# Side chains at the interface of a minibinder and a DUF327 protein

The target was a DUF327 domain-containing protein from Bacillota.

Target sequence: MERVRLITGLTRIATTGHGERATPATRVPFREQLARSHAMQFNERIDRALQEIDELGRRLTESLSQHDLQLYREAIGRLFRDLTHHMMEVRQNLEWDSYAWEQRTMVTIQRVDQRLEELARMVLEQEQDRLAILAAVDEIRGLLLDVRM

Starting minibinder: MSKEEIIKKIEEVMEDLPPKPREELKKFKEVIEESDDFTLIGLFIMVSIYSKQFPNNPKHDELLKLIDEYLKENQ

This is the structural model for those sequences.
């Protein structure tokens, strides 16, 4: 039985269209500097995870195997767990810059999850379409670039 | 930490939601014992969205924390 898919059909994220507000830059510079340092450390972790996912994606497009699909999904799952943990961290630290990143990341996770289900079906088909599988892996790669802060 | 704790918190969050999001959470509750990490991440995302639409309920953040802790413990 596949995962509960109803959230992808009902979870279109309504972006309010309000941009980030300018804040007075001068009152709490130390907290702001710490938040920027944490974002840079997080992005380094994300870049390493993206490299792993990219390598496994290339491997999957060559083998078309269920084993490599599983490894690819697991690497994305590890990235997603890190993203949910970081969303908790930014909520607790009241980072002024996190709203756009959170919205982008929630949309990205939903889109990647939907595309992974489609990719899994392609890999399981009796007559596999290598070009469609390559396109799906490439699309997932492009979507995942949006989770950097 | 266990999925039972997550289920109980889902029930608490459901009491404060309108009918449509309540029914969506109920569907998660019904499958959570057999769910994988992708399902729990999807729940996290959905609750995150609801917390922004219904911002005055701390139970949403409590549920998000339980899910995050469960996922971290089972790495």
């Amino acid at each position: 039985m596949e995962r509960v898919r109803l959230i992808t059909g009902l979870t279109r994220i309504a972006t309010t269209g309000h941009g980030e507000r300018a804040t007075p830059a001068t009152r709490v510079p130390f907290r702001e500097q710490l938040a920027r340092s944490h974002a840079m450390q997080f992005n380094e972790r994300i870049d390493r995870a993206l490299q792993e996912i990219d390598e496994l994606g290339r491997r999957l497009t060559e083998s078309l195997s269920q084993h490599d699909l599983q490894l690819y999904r697991e690497a994305i799952g590890r990235l997603f767990r890190d993203l949910t943990h970081h969303m908790m961290e930014v909520r607790q630290n009241l980072e002024w810059d996190s709203y756009a990143w959170e919205q982008r990341t929630m949309v990205t996770i939903q889109r990647v999850d939907q595309r992974l289900e489609e990719l899994a079906r392609m890999v399981l088909e009796q007559e596999q379409d290598r070009l469609a599988i390559l396109a799906a892996v490439d699309e997932i790669r492009g979507l995942l670039l949006d989770v950097r802060m | 930490m266990s999925k039972e704790e997550i289920i109980k918190k889902i029930e608490e969050v459901m009491e404060d939601l309108p009918p449509k999001p309540r029914e969506e959470l109920k569907k998660f509750k019904e499958v959570i014992e057999e769910s994988d990490d992708f399902t729990l991440i999807g729940l996290f995302i959905m609750v995150s969205i609801y917390s922004k639409q219904f911002p005055n309920n701390p139970k949403h953040d409590e549920l998000l924390k339980l899910i995050d802790e469960y996922l971290k413990e089972n790495q």

Every structure and every effect on binding described here came from computation, not experiment.

## The binder's third helix and the loop before it

Ile45Val, applied to this binder, yielded a tighter predicted binder of the target. Isoleucine had rested against the target's Met106, Ile109 and Gln110, and valine touched the same residues. The contacts therefore did not explain the gain, though a branched hydrophobic side chain one carbon smaller may have fitted more comfortably. This mutant became the working design.

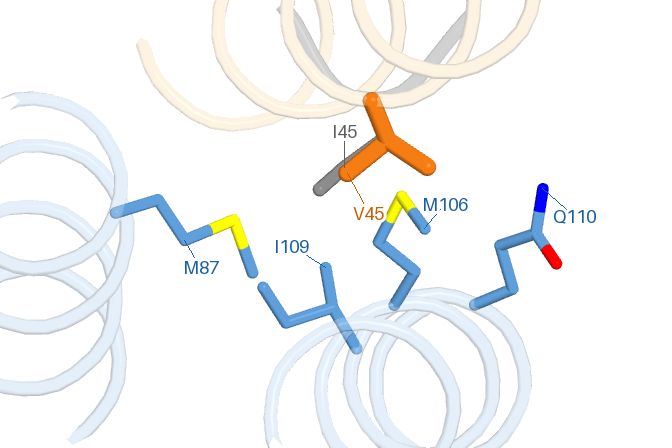
Ile45Val, with the old side chain in gray, the new one in orange, and target Met87, Met106, Ile109 and Gln110 in blue. These views use one predicted model apiece and draw its polar contacts as dashes; only those that persist from model to model count as bonds in the text.

For the Phe44His variant, the interface was predicted to bind far worse. The phenylalanine had lain against the target's Thr84, Met87 and Met88; with histidine, no reliable complex emerged. Methionines mould themselves well around a nonpolar ring, so a smaller, polar ring was probably a poor substitute. Phe44 stayed.

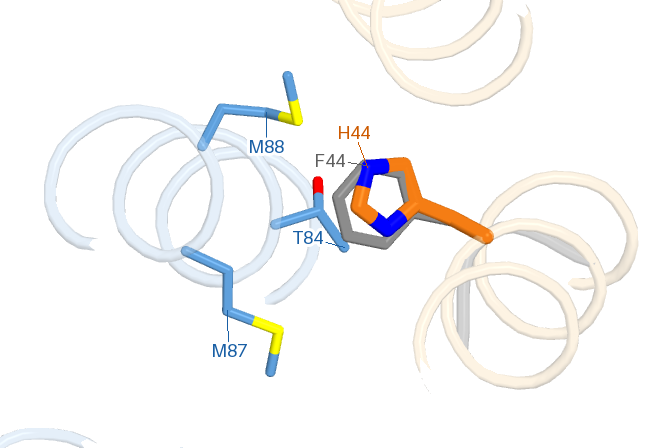
Phe44His laid onto the earlier pose, beside target Thr84, Met87 and Met88.

With Asp37Ser/Ile41Leu/Leu64Phe, predicted binding weakened sharply. In the working design, Asp37 formed a salt bridge with target Arg81, Ile41 met target Phe80, Thr84 and Ile109, and Leu64 leaned on target Met88. The mutant could not be placed with confidence and was dropped. It lost a charge and reshaped hydrophobic side chains all at once, so we could not single out a cause.

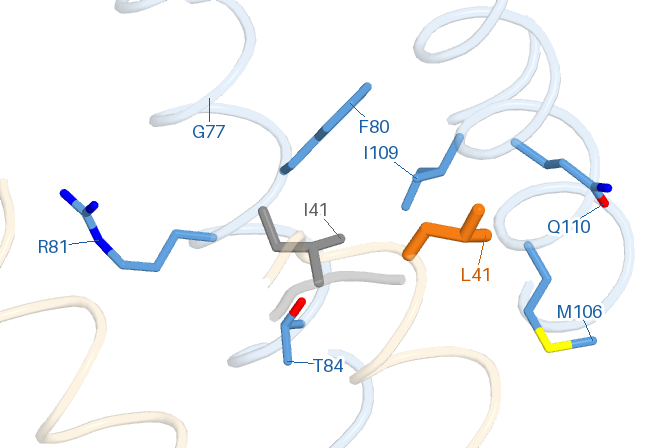
Ile41Leu among target residues including Phe80, Thr84 and Ile109.

The bottom line on Phe38Leu was poorer predicted binding. The ring had reached across the target's Arg73, Ile76, Gly77, Phe80, Asp113 and Leu116. Leucine kept only Phe80 and Asp113 of these, while picking up Arg3 and Ile109. The binder's Asp36 also switched its salt bridge from target Arg73 to Arg3, and its Val45 lost touch with target Ile109. Leucine apparently could not fill the space that suited a broad, flat ring, and Phe38 remained.

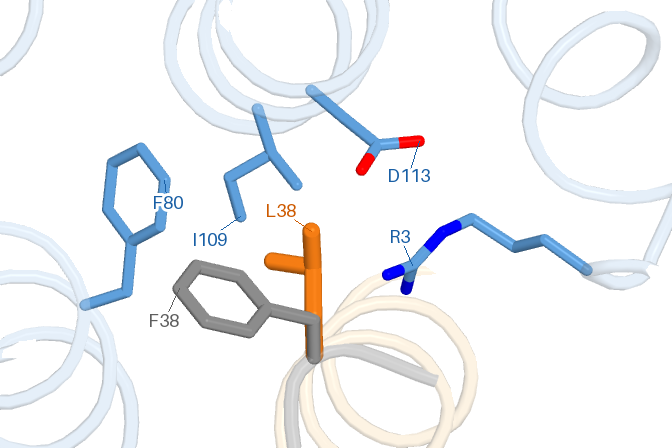
Phe38Leu, with the old binder laid onto the new pose, near target Arg3, Phe80, Ile109 and Asp113.

The computed consequence of Asp36Ser was greatly weakened binding. Aspartate, in the loop before helix 3, had paired with target Arg73, whereas the short, neutral serine found no steady partner. The binder shifted, and its Phe38 came away from Arg73 too. This suggested that the salt bridge helped hold the neighbouring ring in place. The aspartate was kept.

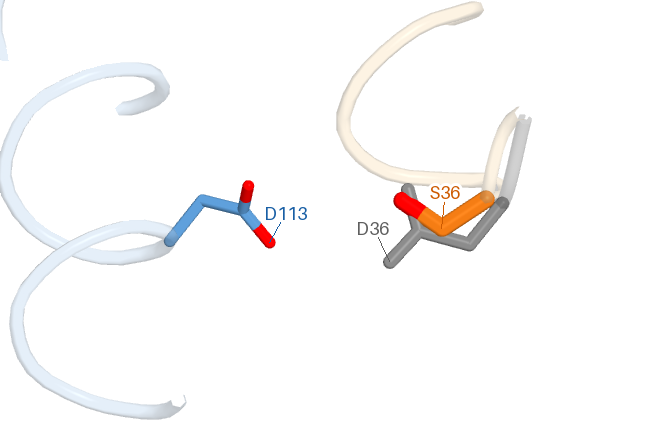
Asp36Ser, with the old binder laid onto the new pose and target Asp113 drawn.

Phe38Tyr/Ile41Leu/Asp68Glu yielded a much looser binder in the prediction. With no dependable pose, there were no new contacts to inspect. Tyrosine added a hydroxyl to the ring beside target Phe80 and Leu116, leucine moved the branch point beside target Thr84, and glutamate lengthened the side chain that had hydrogen-bonded to target His85. Any of these might have disturbed the fit, and none was carried forward.

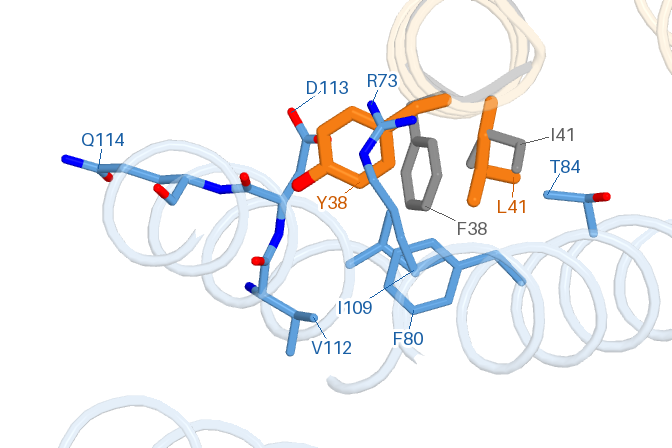
Phe38Tyr and Ile41Leu laid onto the earlier pose, near target Arg73, Phe80, Thr84, Ile109 and Asp113.

## Around the target's Arg81

For the Leu71Ala variant, the modelled interface bound far worse. Leucine, on the binder's fourth helix, had lain against target Arg81, and the alanine mutant had no convincing pose. Remember that arginine has a hydrocarbon stem beneath its charged tip. Alanine was probably too short to cover it, although leucine may also have supported the binder's own fold. Leu71 stayed.

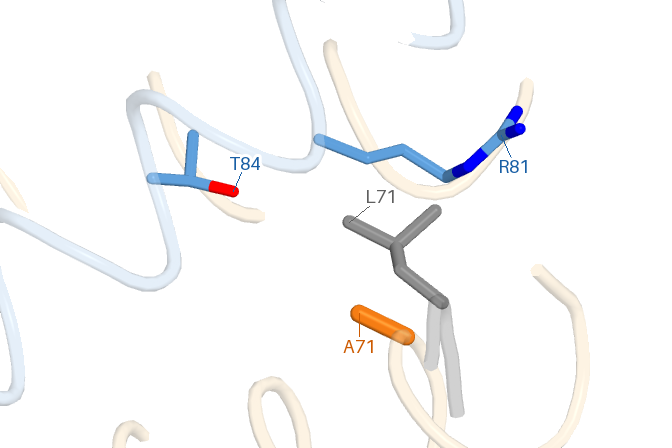
Leu71Ala laid onto the earlier pose, next to target Arg81 and Thr84.

With Val45Tyr/Gln75Tyr, expected binding fell steeply. Val45 had nestled against target Met106, Ile109 and Gln110, and the terminal Gln75 had touched target Arg81. With both tyrosines present, the placement became uncertain. Crowding at position 45 was plausible, since valine had done better than isoleucine, but the two mutations were not separated. The working design was unchanged.

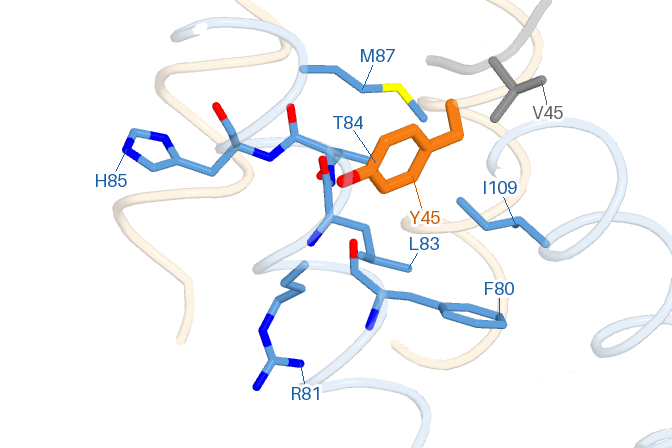
Val45Tyr laid onto the earlier pose, among target residues including Phe80, Thr84, Met87 and Ile109.

## The middle of helix 3

Ile41Ala/Gly42Leu came down to improved predicted binding. Alanine only grazed target Phe80, Thr84 and Ile109, where isoleucine had sat firmly. Next door, glycine had made no lasting contact, and leucine now reached target Ile109 and Gln110. The binder's Ser48 also gained a hydrogen bond to target Arg91. Moving the hydrophobic bulk along by one residue may have suited the surface, and replacing glycine generally steadies a helix. Neither mutation could take the credit alone, and both entered the working design.

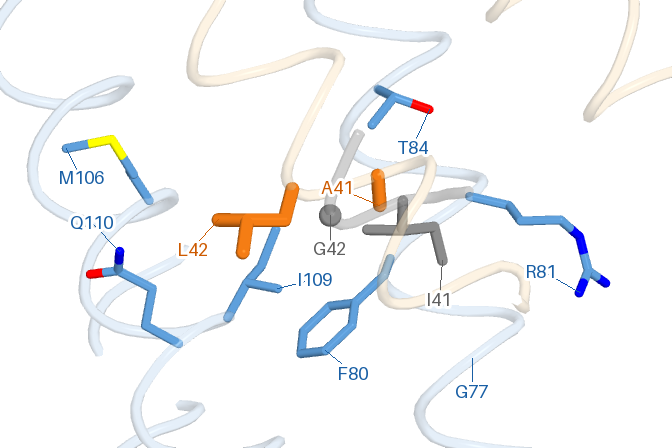
Ile41Ala and Gly42Leu facing target residues including Phe80, Thr84, Ile109 and Gln110.

Ala41His resulted in preserved binding, as computed. Histidine turned alanine's glancing touch into real packing against target Phe80, Arg81 and Thr84. However, the binder's Asp37 lost its salt bridge to Arg81, its Asp68 traded a hydrogen bond with target His85 for bonds to Arg81, and its Lys72 left His85. The gains and losses seemed to cancel, so Ala41 stayed.

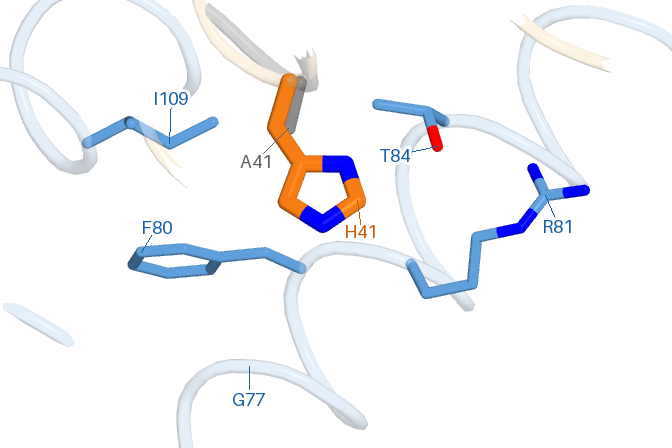
Ala41His beside target Gly77, Phe80, Arg81, Thr84 and Ile109.

## The charged edges and the surface between them

Asp37Glu/Ser51Trp/Asp61Glu produced a far looser predicted binder. Asp37 had paired with target Arg81, while Ser51 had offered a hydrogen bond and Asp61 a salt bridge to target Arg91. The mutant found no trustworthy pose and was set aside. Glutamate keeps the charge but moves it outward, and tryptophan is far bulkier than serine, so a geometric mismatch was possible at any of these sites.

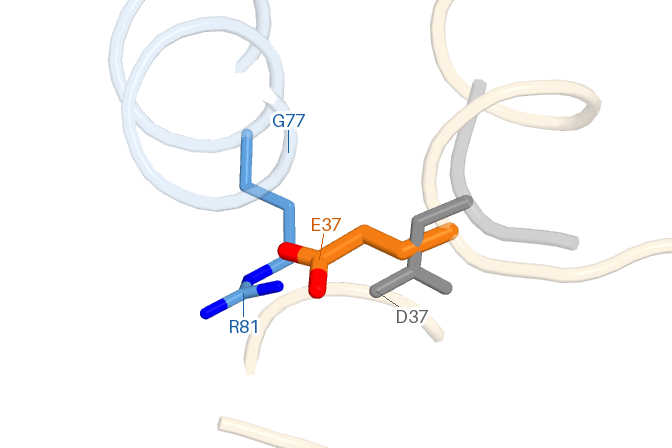
Asp37Glu laid onto the earlier pose, near target Gly77 and Arg81.

For the Leu42Phe/Phe44Leu/Lys72Ser variant, the interface was expected to bind much worse. Leu42 had covered target Ile109 and Gln110, Phe44 target Thr84, Met87 and Met88, and Lys72 target His85. No credible complex remained, and the mutations were discarded. Losing the phenyl ring at position 44 echoed the histidine result, but the extra bulk at 42 or the shortening at 72 could also have mattered.

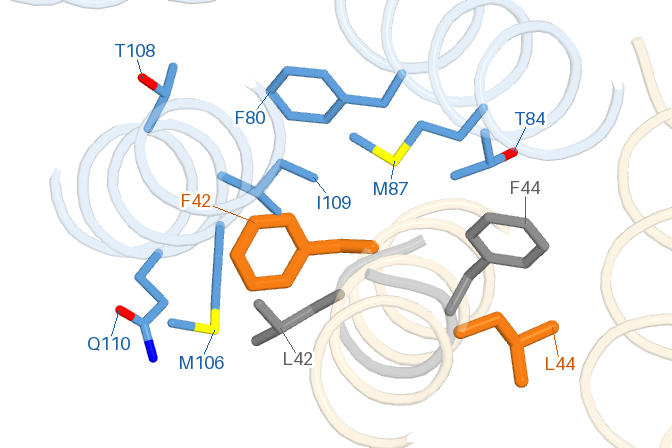
Leu42Phe and Phe44Leu laid onto the earlier pose, near target Thr84, Met87, Ile109 and Gln110.

With Phe38Ala/Lys52Tyr/Gln75Arg, modelled binding weakened drastically. Alanine retained only target Phe80 from the ring's broad footprint, the binder moved, and its Asp36 lost target Arg73. Tyr52 gave up lysine's hydrogen bond to target Ser98 and salt bridge to Glu102, instead hydrogen-bonding to Glu102 and resting on Tyr99 and Met106. Arg75, like glutamine, merely brushed target Arg81. Given Phe38Leu, the missing ring was the likeliest cause, though it was not isolated here. We kept the working design.

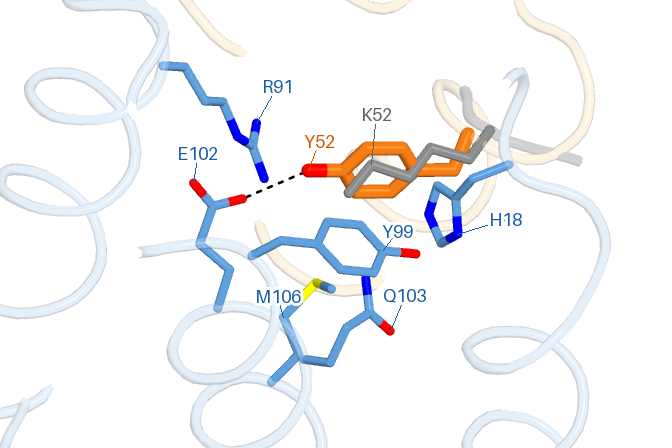
Lys52Tyr, with the old binder laid onto the new pose, near target Tyr99, Glu102 and Met106.

## The rim and the binder's fourth helix

The upshot of Phe28Tyr/Met46Tyr/Lys65Leu was improved predicted binding. Position 28, on helix 2, had no steady target contact before or after. Tyr46 lost methionine's faint touch on target Met106, and Leu65 only skimmed target Met88, against which lysine had rested. These contacts offered no explanation; the benefit may have arisen within the binder itself. All three mutations joined the working design.

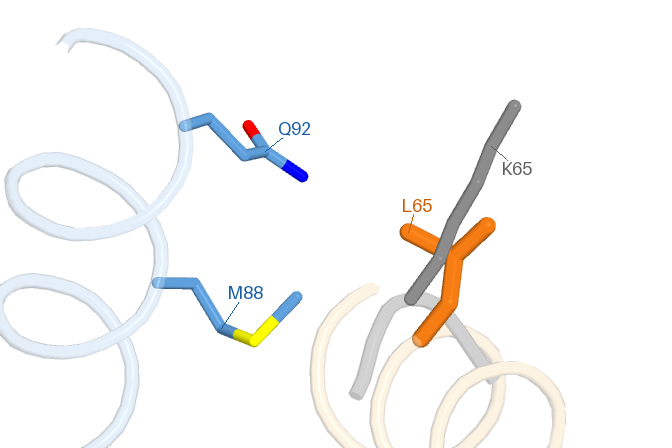
Lys65Leu beside target Met88 and Gln92.

Ser48Arg/Leu64Met/Asp68Glu led to weakened binding in the model. Serine had hydrogen-bonded to target Arg91. Arginine lay against target Arg91 and Met106 and formed a salt bridge to Glu102, but it also brought two positive charges close together. Met64 stayed as marginal as leucine, and Glu68 kept aspartate's contacts with target His85 and Met88. Elsewhere, the binder's Asp61 gained a salt bridge to Arg91, while its Asp37 lost packing against target Arg81. Repulsion was a reasonable but unproven explanation, and the mutant was not retained.

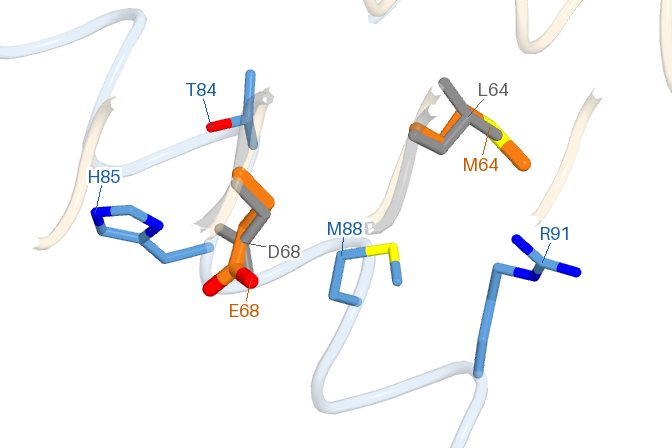
Asp68Glu and Leu64Met facing target Thr84, His85, Met88 and Arg91.

Leu71Phe yielded a binder predicted to be equivalent to the working design. The ring lay against target Arg81 just as leucine had, and the binder's Ile49 gained contact with target Met106. Set beside the alanine result, this suggested that the position needed hydrophobic bulk, but that leucine already supplied enough. Leucine stayed.

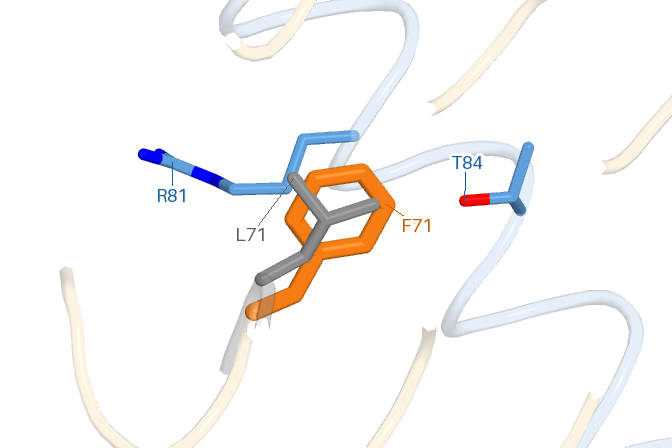
Leu71Phe next to target Arg81 and Thr84.

## The patch around the target's Met106

For the Val45Thr/Leu71Ile/Asn74Ser variant, the computed interface bound far worse. Threonine kept target Met106 and reached Met87, but lost valine's contacts with Ile109 and Gln110. Ile71 still met target Arg81 and added Thr84, while Ser74 lost asparagine's light touch on Arg81. The binder's Thr39 also lost its hydrogen bond to target Arg73. Threonine resembles valine in shape, so burying its hydroxyl may have been costly, though the other mutations could share the blame. None was kept.

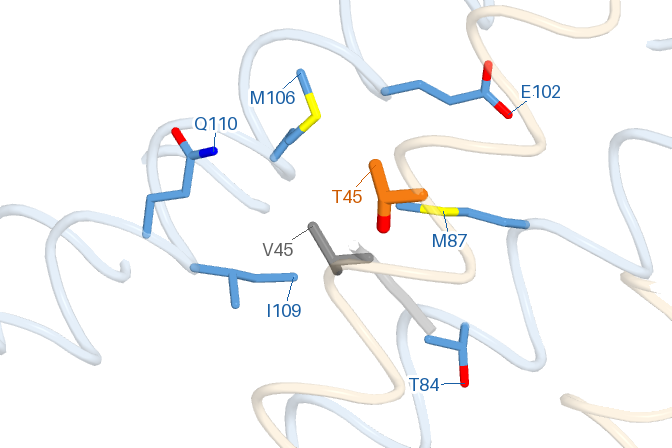
Val45Thr among target residues including Met87, Met106, Ile109 and Gln110.

With Ile49Arg, predicted binding held steady. Isoleucine had scarcely reached target Met106 and Gln110, whereas arginine lay along Met106 and hydrogen-bonded to Gln110. The cost of ordering a long, flexible side chain may have offset these new contacts. Ile49 remained.

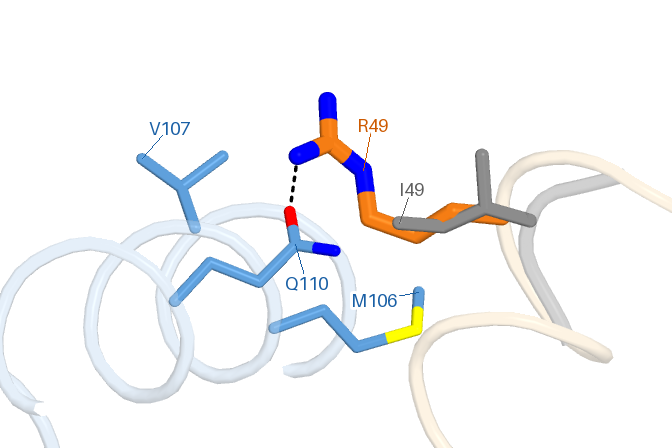
Ile49Arg beside target Met106, Val107 and Gln110.

## The interface as a whole

The best design overall carried Phe28Tyr/Ile41Ala/Gly42Leu/Ile45Val/Met46Tyr/Lys65Leu. It was predicted to bind far better than the starting design, with a confidently modelled interface.

Final minibinder: MSKEEIIKKIEEVMEDLPPKPREELKKYKEVIEESDDFTLALLFVYVSIYSKQFPNNPKHDELLLLIDEYLKENQ

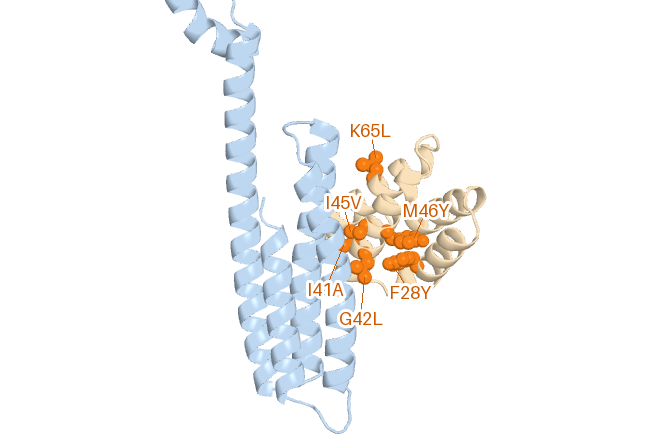
The final complex, with the target in pale blue, the binder in pale orange, and side chains that differ from the start as orange spheres.

So what did this target want? The predictions favored a hydrophobic face on the binder's third helix, built around Phe38 in the site lined by target Ile76, Gly77, Phe80 and Leu116, and Phe44 against target Thr84, Met87 and Met88. Beside them, they favored a compact, nonpolar valine at 45, facing target Met106 and Ile109. Alanine at 41 with leucine at 42 did well as a pair, with the leucine ending up against target Asp113, and 41 also tolerated histidine.

At the edges, the predictions favored an aspartate at binder position 36 for target Arg73, and leucine or phenylalanine at 71 along target Arg81. The binder's Thr39 with target Arg73, Asp37 with Arg81, Ser48 with Arg91, and Asp68 and Lys72 with His85 completed the rim, although none of these binder residues was mutated alone.

The changes to avoid, on these predictions, were replacing either central phenylalanine, removing the charge at 36 and trimming 71 to alanine. Bulky or polar residues at 45, and a positive charge close to target Arg91, looked unfavorable too, but only in combined mutants. Extra contacts from positions 41 and 49 brought no predicted gain by themselves.